# Changing a nanobody's interface with a polymerase nucleotidyl transferase domain-containing protein

Target, a polymerase nucleotidyl transferase domain-containing protein from Spirochaetota: MDPAVSYFSTLLRKKLSSNLKEVMLFGSRAREDHHEGSDYDFLIILDRKNKDIIKLIREIEIDFLNKYDTVSASIIYDESEWEKRKTFPIGINILREGKKI

Starting nanobody, numbered sequentially like the target: QVQLVESGGGLVQAGGSLRLSCAASGITSSILEYGWYRQAPGKERELVAGIERSDGSTYYADSVKGRFTISRDNAKNTVYLQMNSLKPEDTAVYYCAAFAMLRGLSLYWGQGTQVTVSS

Predicted starting complex, target first:
């Protein structure tokens, strides 16, 4: 597993604990058709979504940028939002190409 | 594609105020969230504040709570950062960011605007 992906996943699980239901890598890094500067795209599924948790995730993304000099960006849904989005183009793409991490 | 241009930076005495603006252009209907980040000389970039475009929910770094206010004007595709009770520690380049969803998630950054707070 890419060390940057492992770092992101480990830090998320540590900070979010049981509120984190799932984290997936998607996009060019998951498809393995990326270039060196390509963003890391993550889907984060939460039990409960609130502004404090969103702030925490955005802080993790900045820590990632500072450590790896590469952007990570996360889509943040609670479970009910994810169930709806699964049938939209973004959800279909993530289900097709995404990797549980 | 989204482009972001910050303005409103400058030199201000401690205790003073500044208002930063960030104008978004391009496919702005794809923007889900705006953020303000900052980077002081010799330090890592850090989150300052964020705002969801749709419902206006906001969040703030602990260091700026009660002093800074993020807001947006969706009709003008503009996000603001009102900075009050400024401290020398607030001296940094301030960056506007936008999380946008079209086919996938993209993060766009502005060029940055300098804020200098003199003691």
């Amino acid at each position: 597993m890419d060390p940057a992906v492992s770092y992101f996943s480990t830090l998320l699980r540590k900070k979010l604990s049981s509120n984190l239901k799932e984290v997936m890598l998607f996009g060019s890094r998951a498809r393995e058709d990326h270039h060196e500067g390509s963003d890391y795209d993550f889907l984060i599924i939460l039990d409960r979504k609130n502004k404090d948790i969103i702030k925490l995730i955005r802080e993790i993304e900045i820590d990632f940028l500072n450590k790896y000099d590469t952007v990570s960006a996360s889509i943040i849904y609670d479970e009910s939002e994810w169930e709806k989005r699964k049938t939209f183009p973004i959800g279909i793409n993530i289900l097709r190409e995404g990797k549980k991490i | 594609q989204v482009q972001l241009v910050e303005s409103g930076g400058g030199l201000v005495q401690a205790g003073g105020s500044l208002r930063l603006s960030c104008a978004a252009s391009g496919i702005t209907s794809s923007i889900l969230e705006y953020g303000w980040y900052r980077q002081a000389p010799g330090k890592e970039r850090e989150l300052v504040a964020g705002i969801e475009r749709s419902d206006g929910s906001t969040y703030y770094a602990d260091s700026v709570k009660g002093r800074f206010t993020i807001s947006r004007d969706n009709a003008k595709n503009t996000v603001y950062l009102q900075m009050n009770s400024l401290k020398p520690e607030d001296t940094a380049v301030y960056y506007c960011a936008a999380f946008a969803m079209l086919r996938g998630l993209s993060l766009y950054w502005g060029q940055g605007t300098q804020v200098t707070v003199s003691s």

All structures and binding effects here were predicted by computer, not measured.

## Design 1: T58Q+Y59A+R103Q+L105Y

Applying T58Q+Y59A+R103Q+L105Y to the starting nanobody, the first template, reduced predicted binding. In CDR2, Y59 had rested against target I54, K55 and R58, while in CDR3, L105 lay along target strand residues A73, S74 and I75. Binder T58 and R103 only grazed the target. The variant could not be placed reliably, and no single change could be blamed.

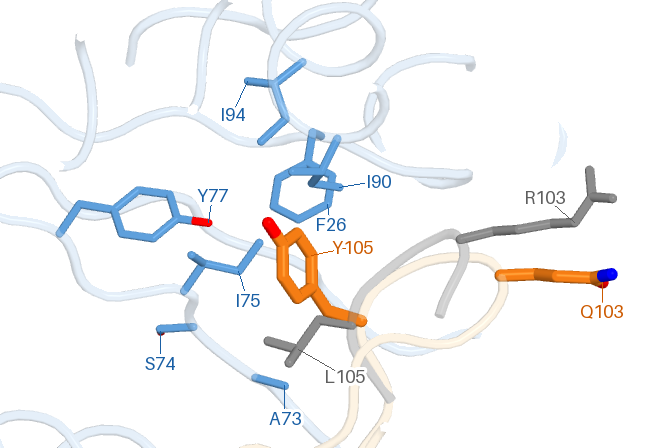
L105Y and R103Q laid onto the template's pose near target A73, S74, I75 and I90, with old side chains gray, new ones orange and target residues blue. These views use one predicted model apiece and draw its polar contacts as dashes; the text follows the consensus of the predictions, so the two can differ.

## Design 2: L102G

With L102G, predicted affinity fell. Binder L102, in CDR3, had made no persistent contact with the target, so lost packing did not explain the result or the variant's uncertain pose. Glycine may have loosened the loop.

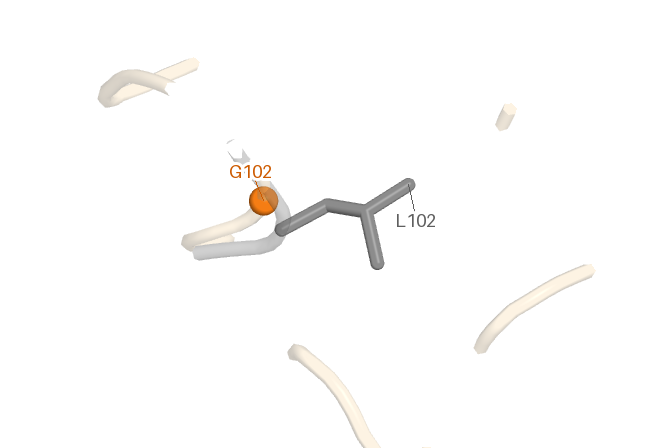
L102G, with no target residue close enough to be drawn.

## Design 3: M101K

M101K was computed to be strongly unfavorable. The CDR3 methionine had nestled against target I75 and I90, and the lysine variant had no dependable pose. A charged amine was probably a poor partner for these hydrophobic side chains.

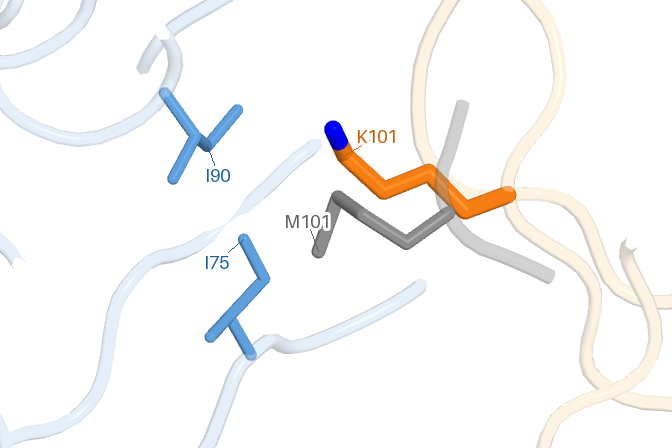
M101K with target I75 and I90.

## Design 4: T58D+F99D+L105V+L107N

Predicted binding was reduced by T58D+F99D+L105V+L107N. In the template's CDR3, F99 had contacted target R58 and A73, L105 had covered A73 to I75, and L107 had touched V71. Making these side chains smaller or polar plausibly stripped away nonpolar packing, although the variant's placement was uncertain and the changes were not separated.

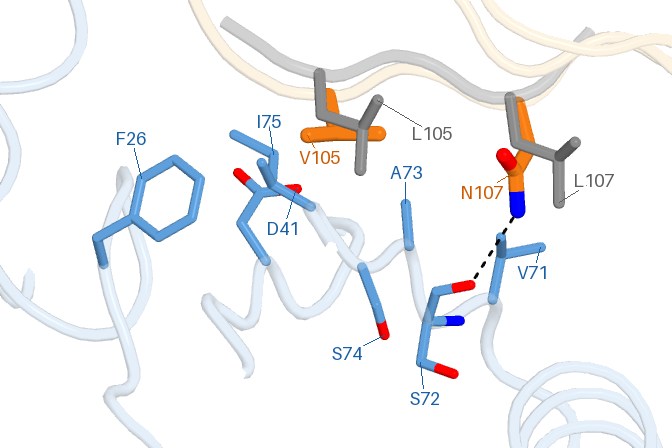
L105V and L107N beside target D41 and V71 to I75.

## Design 5: Y59R+F99W+M101F+G104D

Predicted affinity dropped sharply with Y59R+F99W+M101F+G104D, and no convincing complex emerged. Arginine at binder position 59 may have been repelled by target K55 and R58, against which the tyrosine had packed. The larger rings at 99 and 101 could also have crowded the interface, and aspartate could have strained CDR3 at G104, which had no stable target contact.

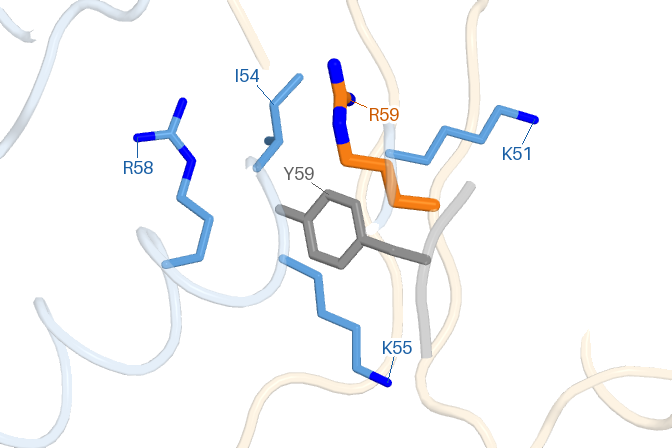
Y59R with target K51, I54, K55 and R58.

## Design 6: F99Y

F99Y improved predicted binding and became the template. The ring kept its contacts with target R58 and A73, and now also touched E61 and formed a hydrogen bond to it. Tyrosine is phenylalanine plus a hydroxyl, so the gain likely came from adding a polar interaction while preserving the packing.

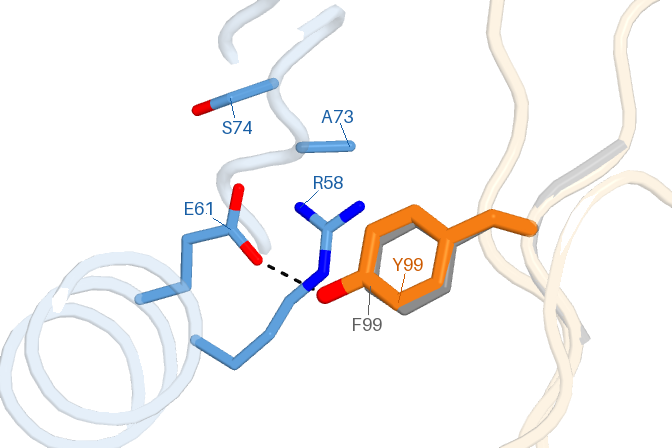
F99Y with target R58, E61, A73 and S74.

## Design 7: Y59R+M101L+R103G+L107F

The combination Y59R+M101L+R103G+L107F was computed to be highly unfavorable and yielded no trustworthy pose. It altered the side chains facing target I54, K55 and R58, the I75 and I90 patch, and V71, along with binder R103, which had no lasting contact. Y59R was shared with design 5, making it a suspect, though neither design isolated it.

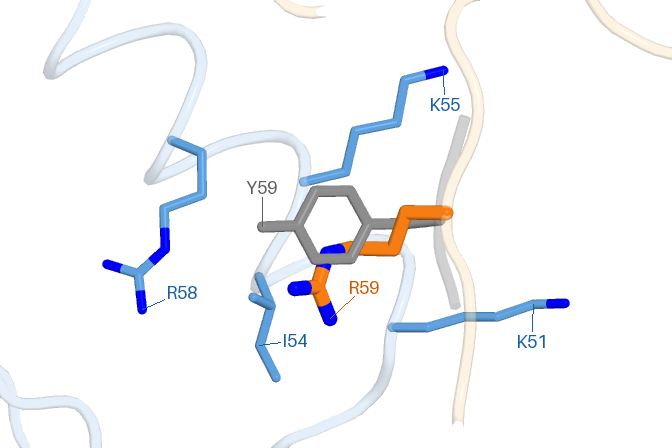
Y59R near target K51, I54, K55 and R58.

## Design 8: M101Q

M101Q lowered predicted affinity. Glutamine still reached target I90 but lost methionine's contact with I75. The two side chains are similar in length, so this result, together with M101K, suggested that the patch needed a nonpolar partner.

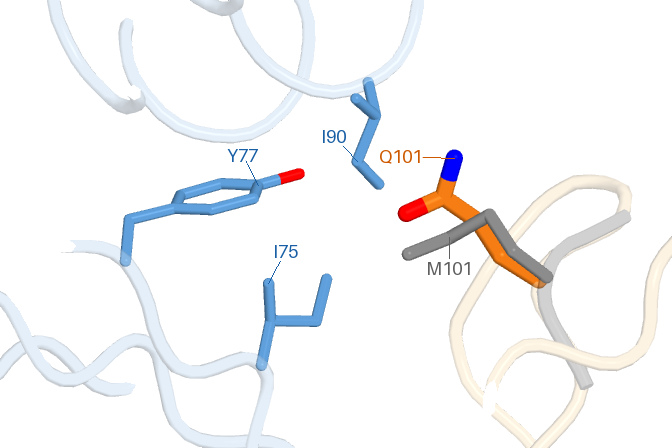
M101Q with target I75, Y77 and I90.

## Design 9: L105I

Predicted affinity rose substantially with L105I, which joined F99Y in the template. Isoleucine retained leucine's contacts with target A73, S74 and I75 and added one with D41, on another strand. Its side chain branches closer to the backbone, which may have suited this surface or steadied CDR3.

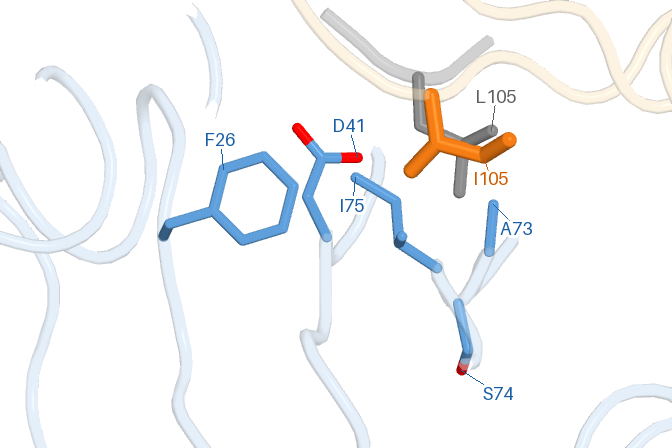
L105I with target F26, D41, A73, S74 and I75.

## Design 10: Y99D

Y99D greatly reduced predicted binding, leaving the pose unresolved. Binder Y99 had packed against target R58, E61 and A73 and hydrogen-bonded to E61. Aspartate removed the ring and probably brought a negative charge near E61, costs that any attraction to R58 apparently did not repay.

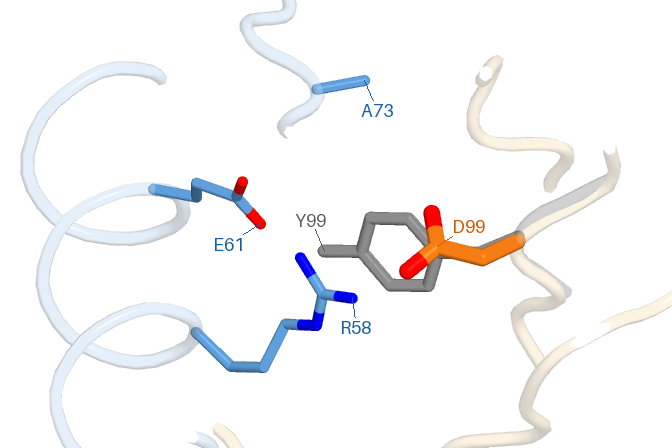
Y99D laid onto the template's pose, with target R58, E61 and A73.

## Design 11: L102G

On the template carrying F99Y+L105I, L102G left predicted binding essentially unchanged and was not retained. Neither leucine nor glycine engaged the target consistently. The same change had been unfavorable in design 2, so the improved interface may have tolerated a more flexible loop.

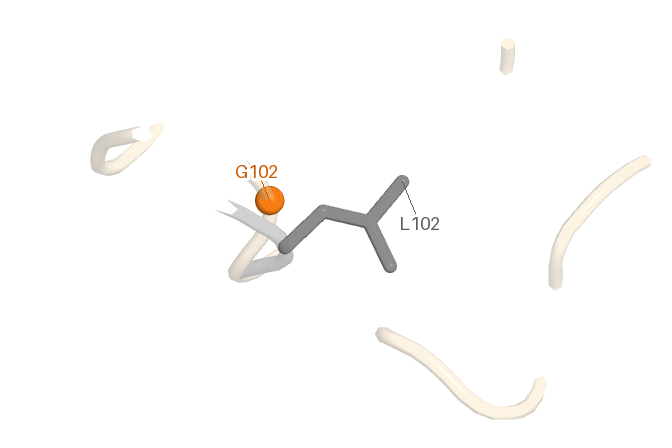
L102G, without any target residue near enough to show.

## Design 12: Y59L

Y59L caused a steep fall in predicted affinity, and the complex could not be modelled with confidence. This change isolated the CDR2 tyrosine that lay across target I54, K55 and R58. Hydrophobicity alone seemed insufficient: a broad aromatic face can cover both an isoleucine and the long stems of basic residues, which leucine is less able to do.

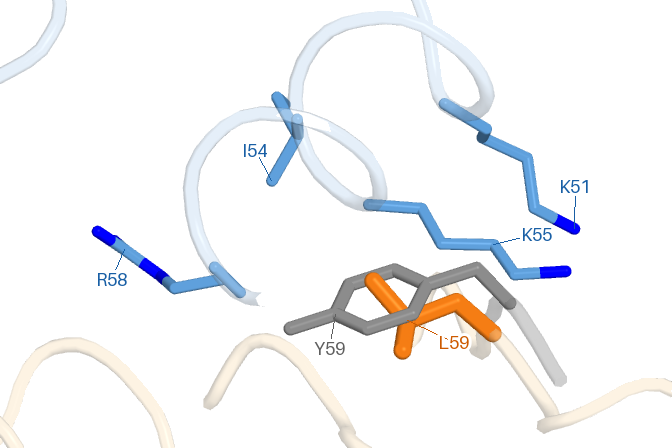
Y59L with target K51, I54, K55 and R58.

## Design 13: Y99E

Like Y99D, Y99E was computed to be very unfavorable and gave no reliable pose. Glutamate reaches farther than aspartate, but it also lacks a ring to lay against target R58 and A73, and it shares the charge of E61. Length was therefore unlikely to have been aspartate's only problem.

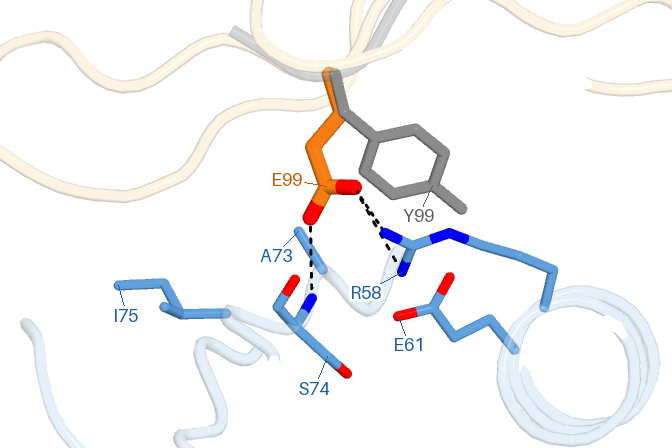
Y99E with target R58, E61 and A73 to I75.

## Design 14: E33Y+M101L+L102G+L107V

Predicted binding improved with E33Y+M101L+L102G+L107V, and the whole set entered the template. In CDR1, binder E33 had formed a salt bridge with target R58. The new tyrosine packed against that arginine, while binder E52 in CDR2 took over the salt bridge and also contacted target I54.

In CDR3, M101 had by then been touching only target I75, whereas leucine reached I90 as well. Binder G102 brushed I90, and V107 preserved the contact with V71. The rearrangement around R58 and the fuller hydrophobic packing were both plausible contributors, but no change could be credited alone.

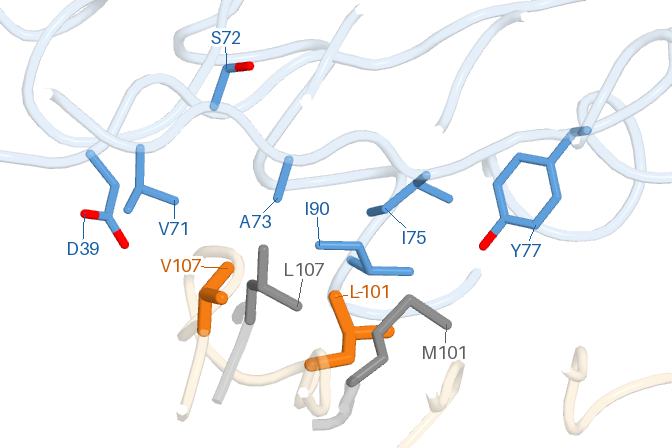
M101L and L107V with target V71, A73, I75 and I90.

## Design 15: I105L

The reversion I105L made little difference to predicted affinity, and the template kept isoleucine. There, I105 touched target F26, D41 and A73 to I75, and its backbone hydrogen-bonded to D41. Leucine retained only the A73 to I75 contacts. Those losses did not account for a neutral outcome, and the large benefit in design 9 appeared to depend on the surrounding sequence.

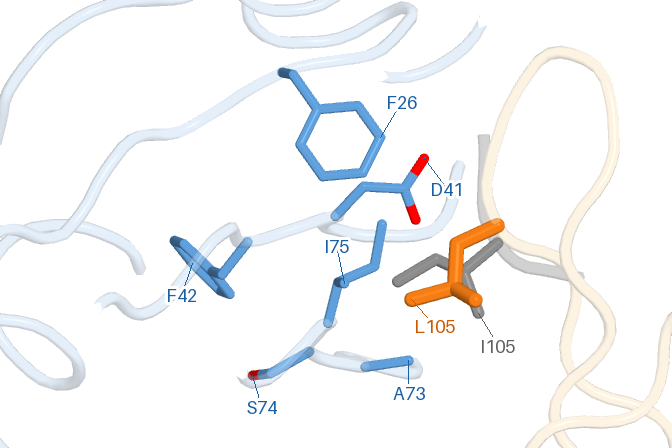
I105L with target F26, D41, F42 and A73 to I75.

## Design 16: Y33Q

Y33Q markedly reduced predicted binding. Glutamine formed a hydrogen bond with target R58 in place of the ring's packing, and binder V107 gained a contact with target A73. However, binder E52 lost its salt bridge to R58 and its contact with I54, and binder Y99 lost its hydrogen bond to target E61. The ring at position 33 probably helped organize these neighboring interactions.

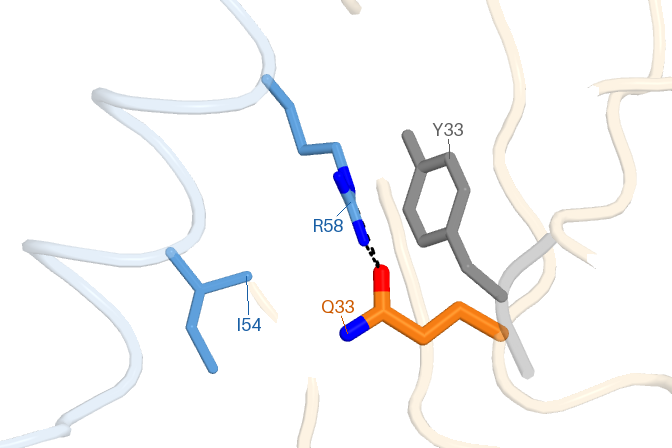
Y33Q with target I54 and R58.

## What this target wants from a binder

Design 14 was the best overall, with a confidently modelled interface and much better predicted binding than the starting nanobody. It carried E33Y+F99Y+M101L+L102G+L105I+L107V.

Final sequence: QVQLVESGGGLVQAGGSLRLSCAASGITSSILYYGWYRQAPGKERELVAGIERSDGSTYYADSVKGRFTISRDNAKNTVYLQMNSLKPEDTAVYYCAAYALGRGISVYWGQGTQVTVSS

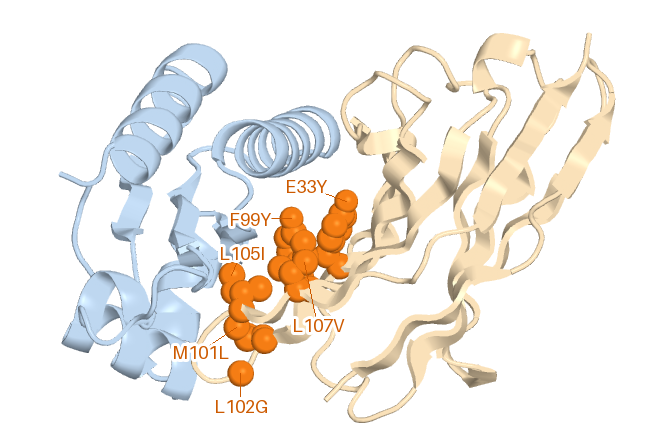
The final complex, with the target pale blue, the binder pale orange and side chains that differ from the start shown as orange spheres.

The predictions favored aromatic rings around target R58. Binder Y33, Y59 and Y99 all packed against it, with E52 supplying the opposite charge and Y99 also hydrogen-bonding to target E61.

Along the target's strand, they favored aliphatic side chains in CDR3: leucine at 101 against I75 and I90, isoleucine or, in the final context, leucine at 105 against A73 to I75, and valine or leucine at 107 against V71.

The framework contributed too, although it was never varied. Binder Y37, R45 and W109 met target I62, E44 and R45 met N66, L47 met E59, and Y60 and D62 engaged K55.

The predictions argued against lysine or glutamine at binder position 101, acidic residues at 99, and exchanging tyrosine for leucine at 59 or glutamine at 33. A new polar interaction was favored when it preserved the packing around it.